# Designing a minibinder against an RNA 2',3'-cyclic phosphodiesterase

An arginine on a target loop was the most distinctive residue of this site, meeting both the backbone and the acidic side chains of the starting binder. The target was RNA 2',3'-cyclic phosphodiesterase from Chloroflexota, and the minibinder consisted of two helices joined by a loop. Nothing here was measured experimentally; all structures and binding effects were computed predictions.

Target sequence: MNQIRTFIAVDLPQPVLDTIEKDFFRLQKILSKDLIRWVSIENIHLTLKFLGNTPTTHIDFLKQILLHVADSHAAFDLQIQSIGSFPSLKLPRVIWLGILTSAALTSLQKEVDGAVTKLGYEKEARAFSAHLTLGRVKQNIQSSDLQKIRSALETFQLGKIPLAKVDSLHLYQSDLHANGSLYTKLFSVMLKR

Starting binder: MSFGLSSEERRVLREIYEELKRRFEELWEKVEAEGPERIGNNAESDVLERLAARMEIIEEMLA

Predicted starting complex, target first:
Amino acid sequence: MNQIRTFIAVDLPQPVLDTIEKDFFRLQKILSKDLIRWVSIENIHLTLKFLGNTPTTHIDFLKQILLHVADSHAAFDLQIQSIGSFPSLKLPRVIWLGILTSAALTSLQKEVDGAVTKLGYEKEARAFSAHLTLGRVKQNIQSSDLQKIRSALETFQLGKIPLAKVDSLHLYQSDLHANGSLYTKLFSVMLKR
Amino acid sequence: MSFGLSSEERRVLREIYEELKRRFEELWEKVEAEGPERIGNNAESDVLERLAARMEIIEEMLA
């Protein structure tokens, strides 16, 4: 059976990515590359729905679902406003930038989540937590390194990041490699004007 | 004032901590293998957060 790994996401405008990159480089200077496997700036995105293993026979249906969802959702802005870690600051595994909840974002994510159930993709039991992944903490780091990461995140001052306009919705293929993910944009659709 | 844990109580808490850590690492490896896009928005993320919180409580008790 031919399957690919897919997810549904929105992109950030290039000027916003350029601004994030400035903070990203500052953070990298504070935290050694020995501690964090950083995401490439071009791979930073907001995932709305992880589909996982996706039969290739679903791709045309997913395109129609995205077209339908996009017809009923206007373009909107994202506000990026915090830095943190998952699952906690004491046990950081992922470093992220937070995104302020908004009705537009929540409505879009909720409809995407519900619409793919027609193809058997389960609704998420967990409430949507909008974030941008910056990096993943490497395996086998010491307790003192975890404290260093926590301290850096607790004191890090984000620069001013402009509002990020979202005007499109994307279906991505994800291919996992030892040194990062390769993303292929399978389909894109413009949100309603 | 001393209301600390006995040596046996500390040993039991360390054993519990190590079991929680093992469960956390096992689940984390499963989630990470599925891809970075999985992290933070799935049911396994709730379990990972709860395991981390329990480990943190034990760390405070043993401190």
């Amino acid at each position: 059976m031919n399957q690919i790994r897919t997810f549904i996401a929105v992109d950030l405008p290039q000027p916003v990515l350029d601004t994030i990159e400035k903070d990203f480089f500052r953070l990298q200077k504070i935290l050694s590359k020995d501690l964090i496997r950083w995401v490439s700036i071009e791979n930073i995105h907001l995932t709305l729905k992880f589909l996982g293993n996706t039969p290739t026979t679903h791709i045309d249906f997913l395109k129609q679902i995205l077209l339908h969802v996009a017809d009923s959702h206007a373009a909107f802005d994202l506000q990026i406003q915090s830095i943190g870690s998952f699952p906690s600051l004491k046990l950081p595994r992922v470093i992220w930038l937070g995104i302020l909840t908004s009705a537009a974002l929540t409505s879009l994510q909720k409809e995407v989540d519900g619409a793919v159930t027609k193809l058997g993709y389960e609704k998420e039991a967990r409430a949507f937590s909008a974030h941008l992944t910056l990096g993943r903490v490497k395996q086998n780091i010491q307790s003192s390194d975890l404290q260093k990461i926590r301290s850096a995140l607790e004191t890090f001052q984000l620069g001013k990041i402009p509002l990020a306009k979202v005007d499109s919705l994307h279906l991505y293929q994800s291919d996992l490699h030892a040194n990062g993910s390769l993303y292929t944009k399978l389909f894109s659709v413009m949100l309603k004007r | 004032m001393s209301f600390g844990l006995s040596s046996e109580e500390r040993r039991v808490l360390r054993e519990i901590y190590e079991e929680l850590k093992r469960r956390f690492e096992e689940l984390w490896e499963k989630v990470e293998a599925e891809g970075p896009e999985r992290i933070g928005n799935n049911a396994e993320s709730d379990v990972l957060e709860r395991l981390a919180a329990r480990m943190e409580i034990i760390e405070e008790m043993l401190a």

That arginine, target Arg126, formed salt bridges with Asp46 and Glu49 on the binder's second helix and a hydrogen bond with the backbone of binder Gly40. Both helices rested against a nonpolar patch around target Phe86, Pro87 and Leu91, while the binder's loop reached target Phe7, Phe50 and Tyr183.

Each design was made from, and compared with, the best one so far, called the baseline.

## The connecting loop and the nonpolar patch

The first design changed binder phenylalanine 24 to glutamine, glutamate 25 to aspartate, glutamate 37 to proline and alanine 52 to serine. Think of this set as a large downgrade to predicted binding. The binder could no longer be placed reliably, leaving only the old contacts as clues.

Binder Phe24 and Ala52 had packed against target Pro87 and Leu91, and binder Glu25 had paired with target Arg93. In the loop, Glu37 had hydrogen-bonded to target Ser174 and Tyr183. Polar groups on the patch, a shorter acid and a proline unable to make those bonds could each have hurt.

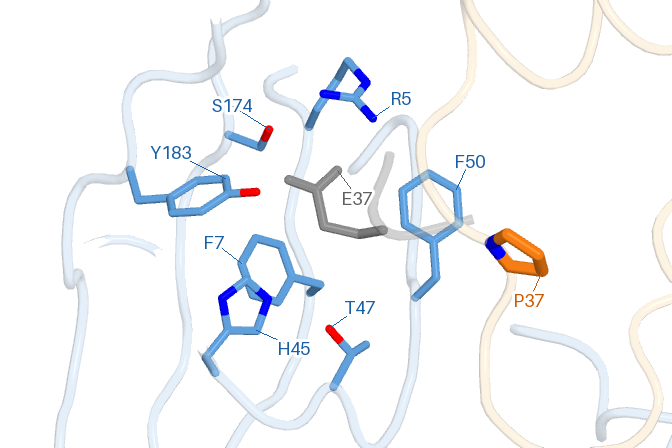
Glutamate 37 to proline is overlaid on the earlier pose, with the old side chain gray, the new one orange and target residues, including Phe7, Phe50, Ser174 and Tyr183, blue. The close-ups each come from a single predicted structure, whose polar contacts are dashed; the text follows the consensus of the predictions, so the two can differ.

In this binder, changing glutamate 37 to valine and glutamate 60 to arginine sharply reduced predicted binding. No dependable pose emerged. Valine lacked the hydrogen-bonding groups of Glu37, while arginine put a positive charge where the second helix had formed a salt bridge with target Lys90. Either could have been responsible.

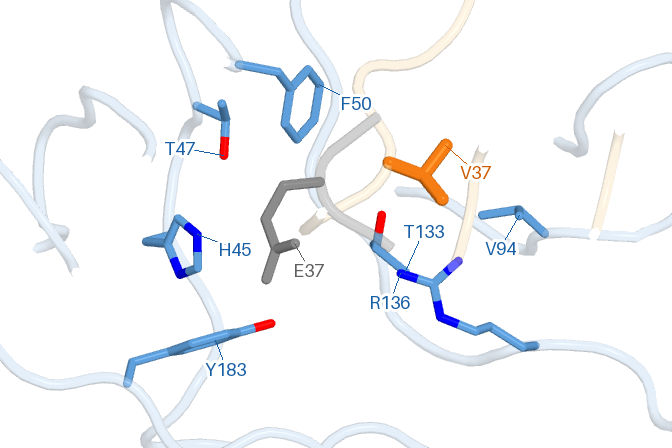
Glutamate 37 to valine is shown near target Phe50, Arg136 and Tyr183.

The binder with serine 45 changed to tryptophan and alanine 52 to glycine, both on the second helix, underperformed the baseline in predicted binding. Trp45 touched target Phe86 and Arg126, as serine had, so its bulk found no new partner. Gly52 lost target Pro87 and only grazed Leu91.

In the binder's loop, Ile39 traded target Phe86 for Arg136, and Asn41 lost its hydrogen bond to the backbone of target Ser129. The missing methyl group and a disturbed loop were both plausible costs.

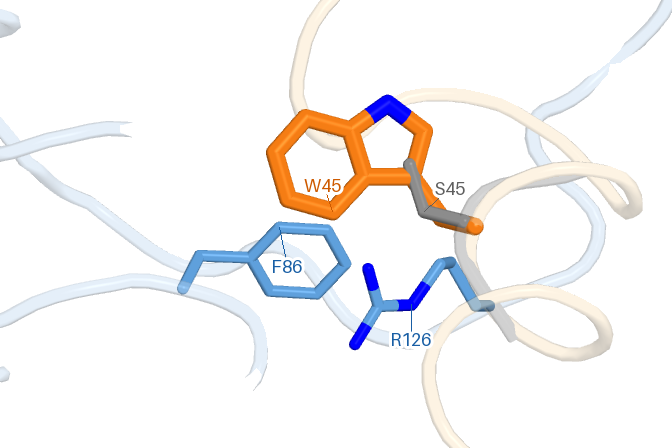
Serine 45 to tryptophan is shown beside target Phe86 and Arg126.

Next came phenylalanine 24 to glutamine, arginine 38 to isoleucine, glycine 40 to glutamine and glutamate 56 to tryptophan. The computed verdict was greatly reduced binding, and the pose was uncertain. Binder Arg38 had lain against target Phe50, and binder Glu56 had hydrogen-bonded to target Ser88. The design removed that acid and the Phe24 ring while adding a side chain where the loop backbone met target Arg126, so no single cause stood out.

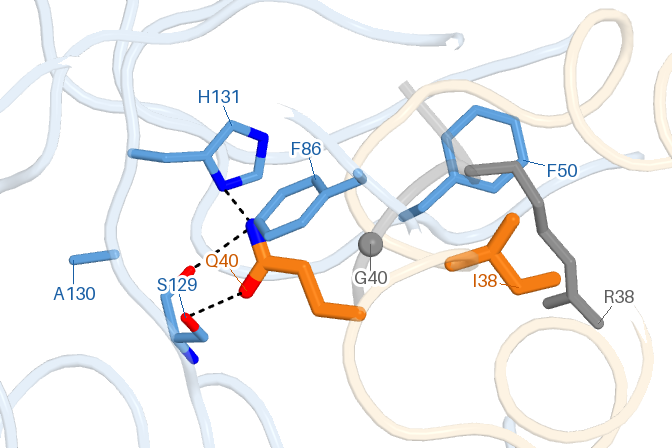
Glycine 40 to glutamine and arginine 38 to isoleucine are shown with target Phe50, Phe86, Ser129 and His131.

## The loop's flanks and target Phe50

Another design changed glutamate 34 to aspartate, at the end of the first helix, and aspartate 46 to leucine, on the second. Think of the pair as roughly neutral for predicted binding. Asp34 kept the hydrogen bond to target Arg5, understandably for a bond made through the backbone, and added packing against target Phe50.

Leu46 gave up the salt bridge to target Arg126. Binder Ser45 also lost that arginine, while binder Asn41 gained target Glu124. The salt bridge therefore looked dispensable, although the gains may have masked a cost. The starting binder remained the baseline.

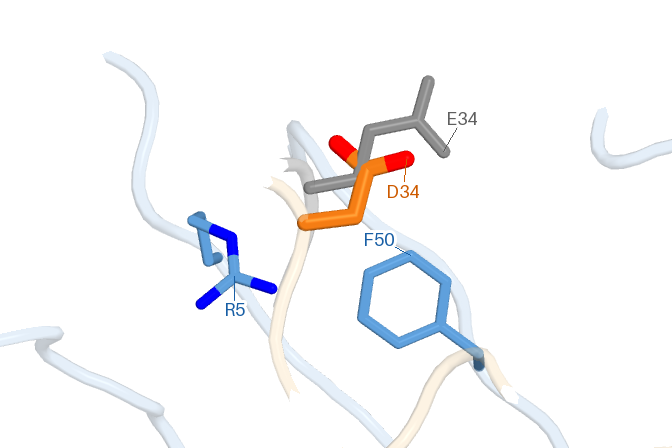
Glutamate 34 to aspartate is shown with target Arg5 and Phe50.

In the binder's loop, changing glycine 35 to tryptophan boosted predicted binding. Glycine had only brushed target Arg5, whereas tryptophan packed against target Arg5, Phe50 and Gly52. Its broad ring probably suited both the arginine's flat, charged group and the neighboring aromatic surface.

Binder Glu37 switched its hydrogen bond from target Ser174 to Ser181 and left Phe7, while binder Asn41 exchanged its bond to target Ser129 for contact with Phe50. This design became the baseline.

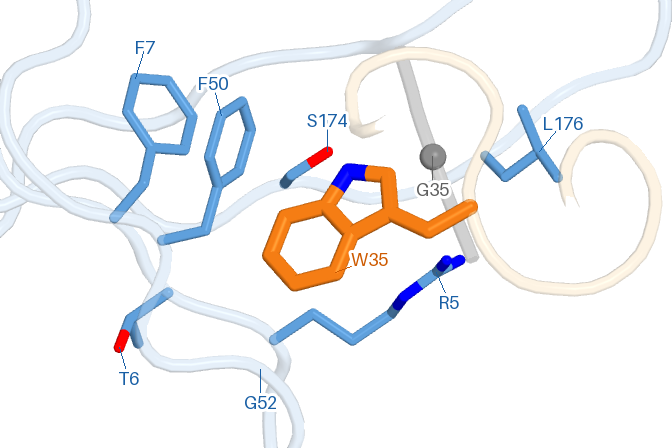
Glycine 35 to tryptophan is shown with target Arg5, Phe7, Phe50 and Gly52.

The binder with lysine 21 changed to asparagine, tryptophan 35 back to glycine, arginine 38 to histidine and aspartate 46 to threonine was predicted to outbind that baseline. Position 21, on the first helix, had no steady target contact in either form, and Gly35 surrendered the tryptophan's packing. His38 stayed against target Phe50 and replaced a salt bridge to target Glu124 with packing and a hydrogen bond. Thr46 held target Arg126 through a hydrogen bond in place of a salt bridge.

Binder Glu37 regained target Phe7 and Ser174, and binder Pro36 picked up target Arg136, although other contacts went, including binder Phe24 against target Leu91. Histidine's polar ring may have suited a spot between an aromatic and an acid, but its contribution was not isolated. The whole set was carried forward.

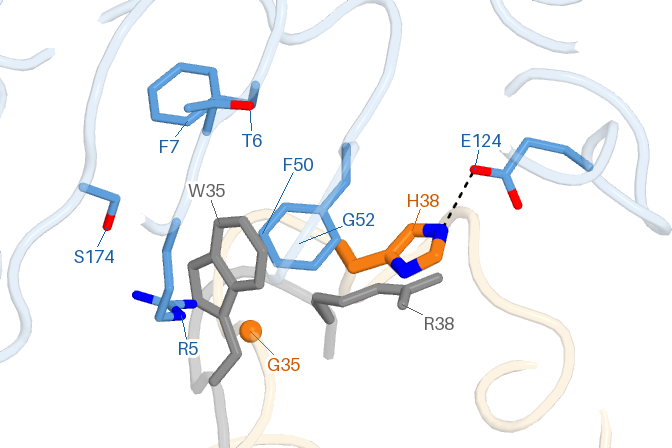
Tryptophan 35 to glycine and arginine 38 to histidine are shown with target Arg5, Phe50 and Glu124.

## The second helix and the loop's polar contacts

The computed verdict on asparagine 42 to serine, in the loop, with glutamate 60 to aspartate was reduced binding. The direct contacts did not explain it: position 42 still skimmed target Glu124 and Arg126, and Asp60 still paired with target Lys90. Elsewhere, binder Trp28 lost target Val94 and binder Pro36 lost target Leu176. New contacts, including binder Ile39 with target Val94 and His131, apparently did not compensate.

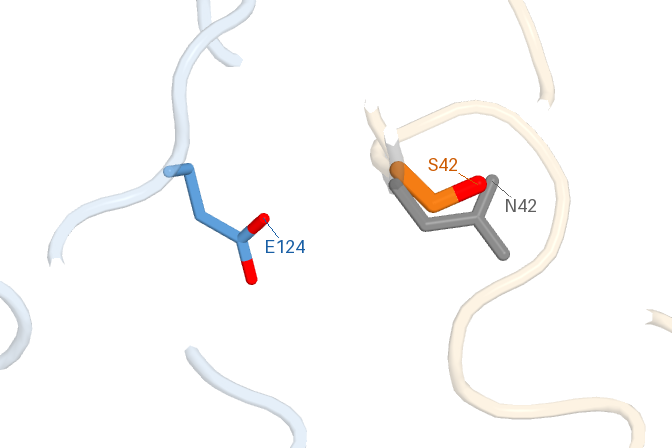
Asparagine 42 to serine is shown near target Glu124.

The next design changed only glutamate 49 to asparagine. Think of it as a severe downgrade to predicted binding, with no trustworthy pose. Binder Glu49 had stretched across target Phe86 and Pro87 while pairing with Arg126. Shorter and uncharged, asparagine was probably ill suited to both jobs.

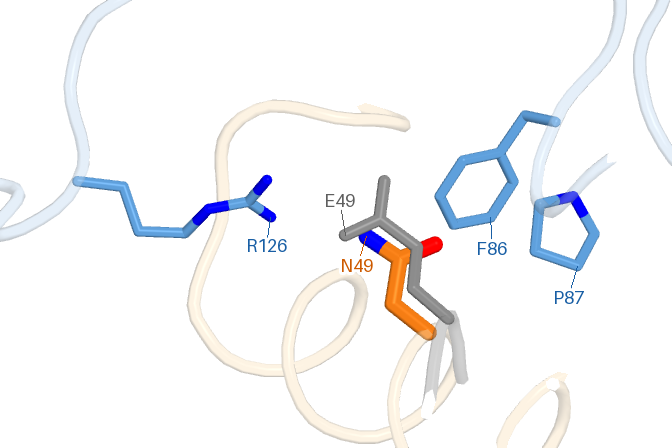
Glutamate 49 to asparagine is shown with target Phe86, Pro87 and Arg126.

In this binder, changing glutamate 32 to tryptophan, alanine 33 to tryptophan, histidine 38 to methionine and glutamate 56 to leucine greatly reduced predicted binding. The complex could not be modelled with confidence. Positions 32 and 33 had sat on the fringe near target Leu176, where large rings may not have fitted. Methionine and leucine also removed the groups that had hydrogen-bonded to target Glu124 and Ser88, respectively. These effects could not be separated.

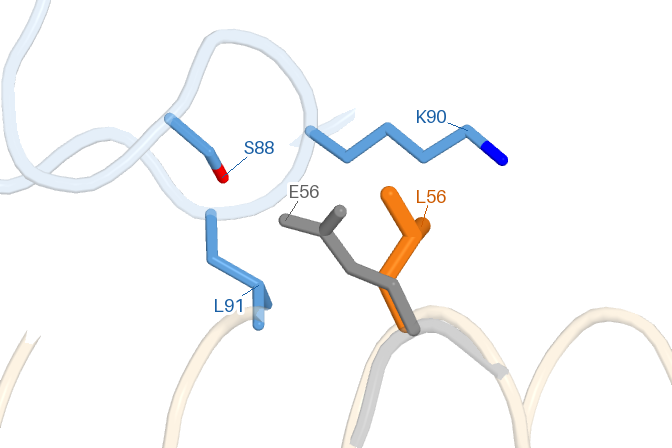
Glutamate 56 to leucine is overlaid on the earlier pose beside target Ser88, Lys90 and Leu91.

The binder with only glutamate 37 changed to glutamine fell far short of the baseline in predicted binding, and its placement was unresolved. In the baseline, Glu37 had nestled among target Phe7, Phe50 and Tyr183, hydrogen-bonded to Ser174 and Tyr183, and formed a salt bridge with Arg5. Glutamine preserved the size but removed the charge, suggesting that the carboxylate itself mattered. That reading also fitted the earlier proline and valine designs.

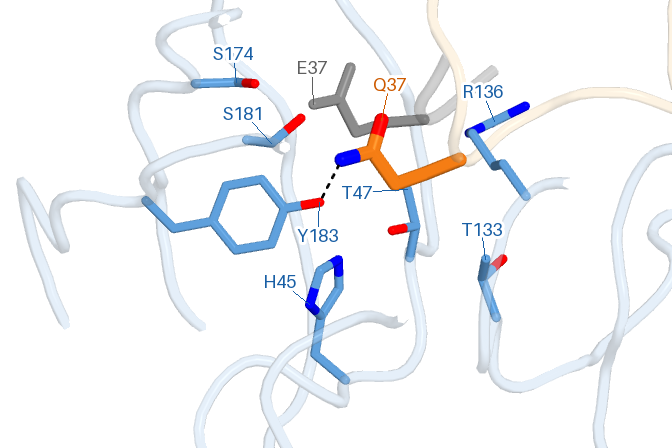
Glutamate 37 to glutamine is shown with target Arg136, Ser174, Ser181 and Tyr183.

## The outer helix positions and the surroundings of target Arg126

The computed verdict on glutamate 19 to alanine, on the first helix, with methionine 61 to leucine, on the second, was improved binding. Neither position touched the target steadily before or after, but a salt bridge appeared between binder Glu59 and target Arg150. Alanine and leucine both favor helices, so an indirect effect on the fold was possible, though the contacts did not establish one. Both mutations joined the baseline.

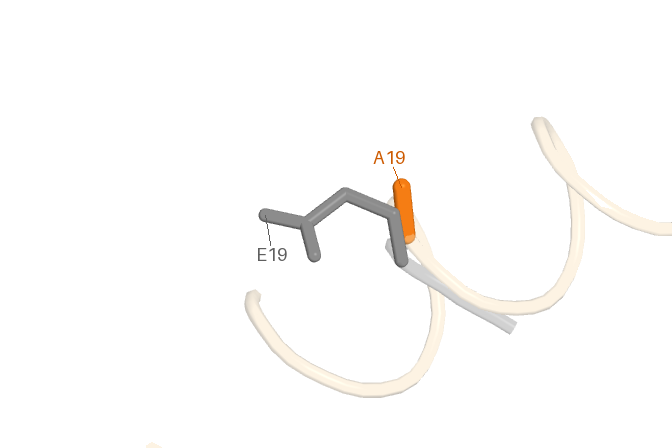
Glutamate 19 to alanine is shown with no target residue close enough to draw.

Then came glutamate 49 to aspartate. Think of this mutation as a major downgrade to predicted binding. Asp49 kept the salt bridge to target Arg126 but lost the packing against Phe86 and Pro87. Binder Glu59 also let go of target Arg150, while binder Glu32 paired with target Arg37. Together with the asparagine result, this suggested that charge was not enough and that glutamate's extra methylene was needed to cover the patch.

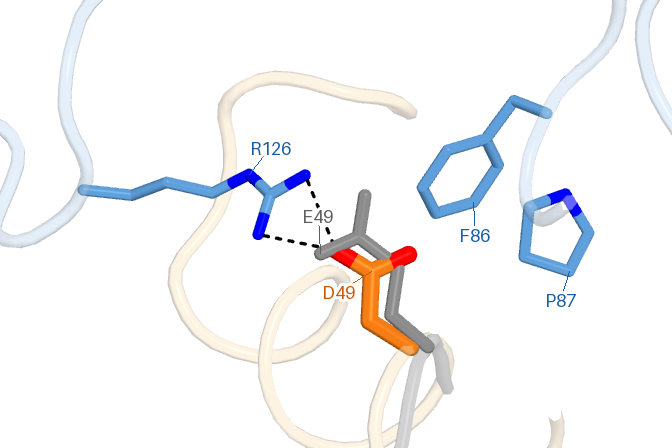
Glutamate 49 to aspartate is shown with target Phe86, Pro87 and Arg126.

In the binder's loop, changing glycine 40 to proline steeply reduced predicted binding. The backbone hydrogen bond to target Arg126 dwindled to a glancing contact. Again, binder Glu59 lost target Arg150 and binder Glu32 gained target Arg37. Proline's ring restricts the backbone, and it probably prevented the turn that glycine had allowed.

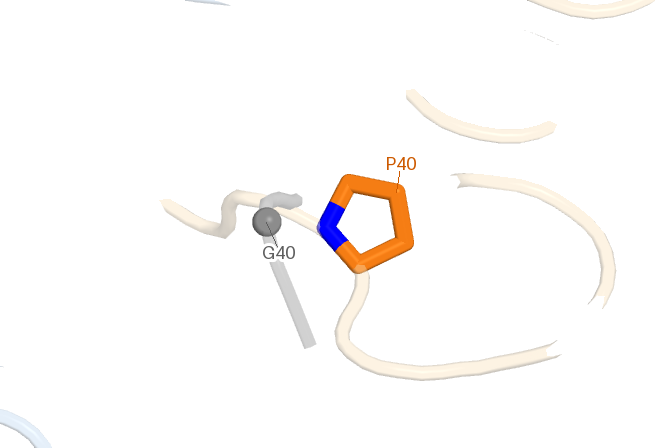
Glycine 40 to proline is shown with the old binder overlaid on the new pose and no target residue close enough to draw.

The binder with glutamate 32 changed to alanine trailed the baseline in predicted binding. Near the end of the first helix, Glu32 had only lightly touched target Arg136, Gln139 and Leu176. Ala32 gained a backbone hydrogen bond to Arg136, and binder Ile39 reached target Val94.

However, binder Trp28, Pro36 and Glu56 lost their packing against target Val94, Leu176 and Leu91, respectively. The acid may have helped orient the binder along this positively charged edge.

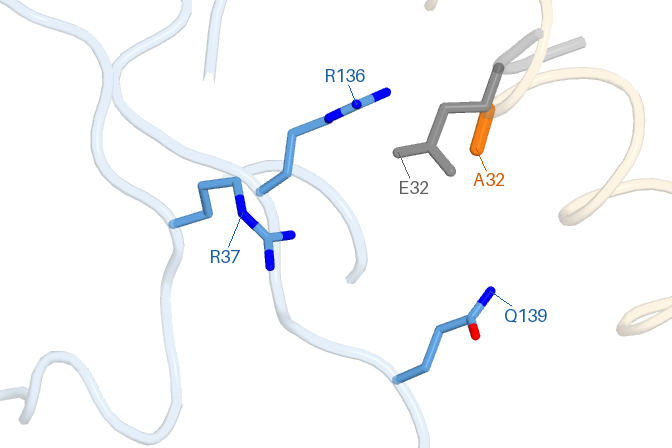
Glutamate 32 to alanine is shown with target Arg37, Arg136 and Gln139.

The computed verdict on asparagine 41 to glycine was much weaker binding. Binder Asn41 had packed against target Ser129 and hydrogen-bonded to its backbone, whereas glycine merely skimmed target Glu124, Ala125 and Arg126. Binder Pro36 also lost target Arg136, and binder Glu37 lost its hydrogen bond to target Tyr183. The Trp35 design had improved without the Ser129 bond, so a wider loosening of the loop seemed a likelier cause than that bond alone.

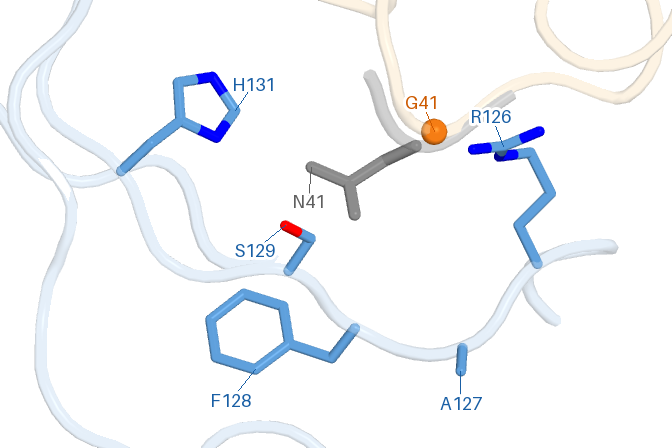
Asparagine 41 to glycine is shown with target Arg126, Phe128, Ser129 and His131.

## The whole interface

The best design overall was the one that added glutamate 19 to alanine and methionine 61 to leucine. It also carried lysine 21 to asparagine, arginine 38 to histidine and aspartate 46 to threonine, with position 35 back at glycine. Its predicted binding was far better than the starting binder's, and its interface was modelled with confidence.

Final binder: MSFGLSSEERRVLREIYEALNRRFEELWEKVEAEGPEHIGNNAESTVLERLAARMEIIEELLA

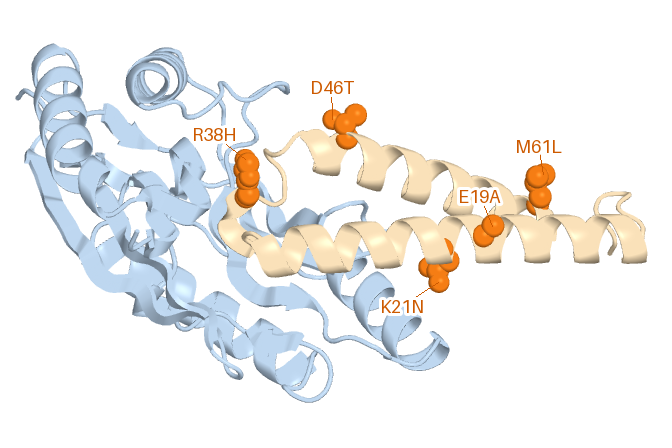
The final complex is shown with the target pale blue, the binder pale orange and the side chains that differ from the start as orange spheres.

The predictions most clearly favored glutamate at binder position 37, for its charged tip near target Ser174 and Tyr183, and at 49, for its reach across target Phe86 and Pro87 to Arg126. They also favored flexible glycine at 40, hydrogen-bonding asparagine at 41 and, less strongly, glutamate at 32. Tryptophan at 35 helped on its own but was not required.

On the weaker evidence of combined mutations, they favored nonpolar Phe24 and Ala52 against the patch, where the unmutated Trp28 also sat, and binder Glu56 and Glu60 near target Ser88 and Lys90. Binder positions 38 and 46 accepted hydrogen-bonding side chains in place of salt bridges. The predictions argued against neutralizing Glu37, shortening Glu49, putting proline at 40 or stripping the side chain from 41, even when the replacement looked conservative.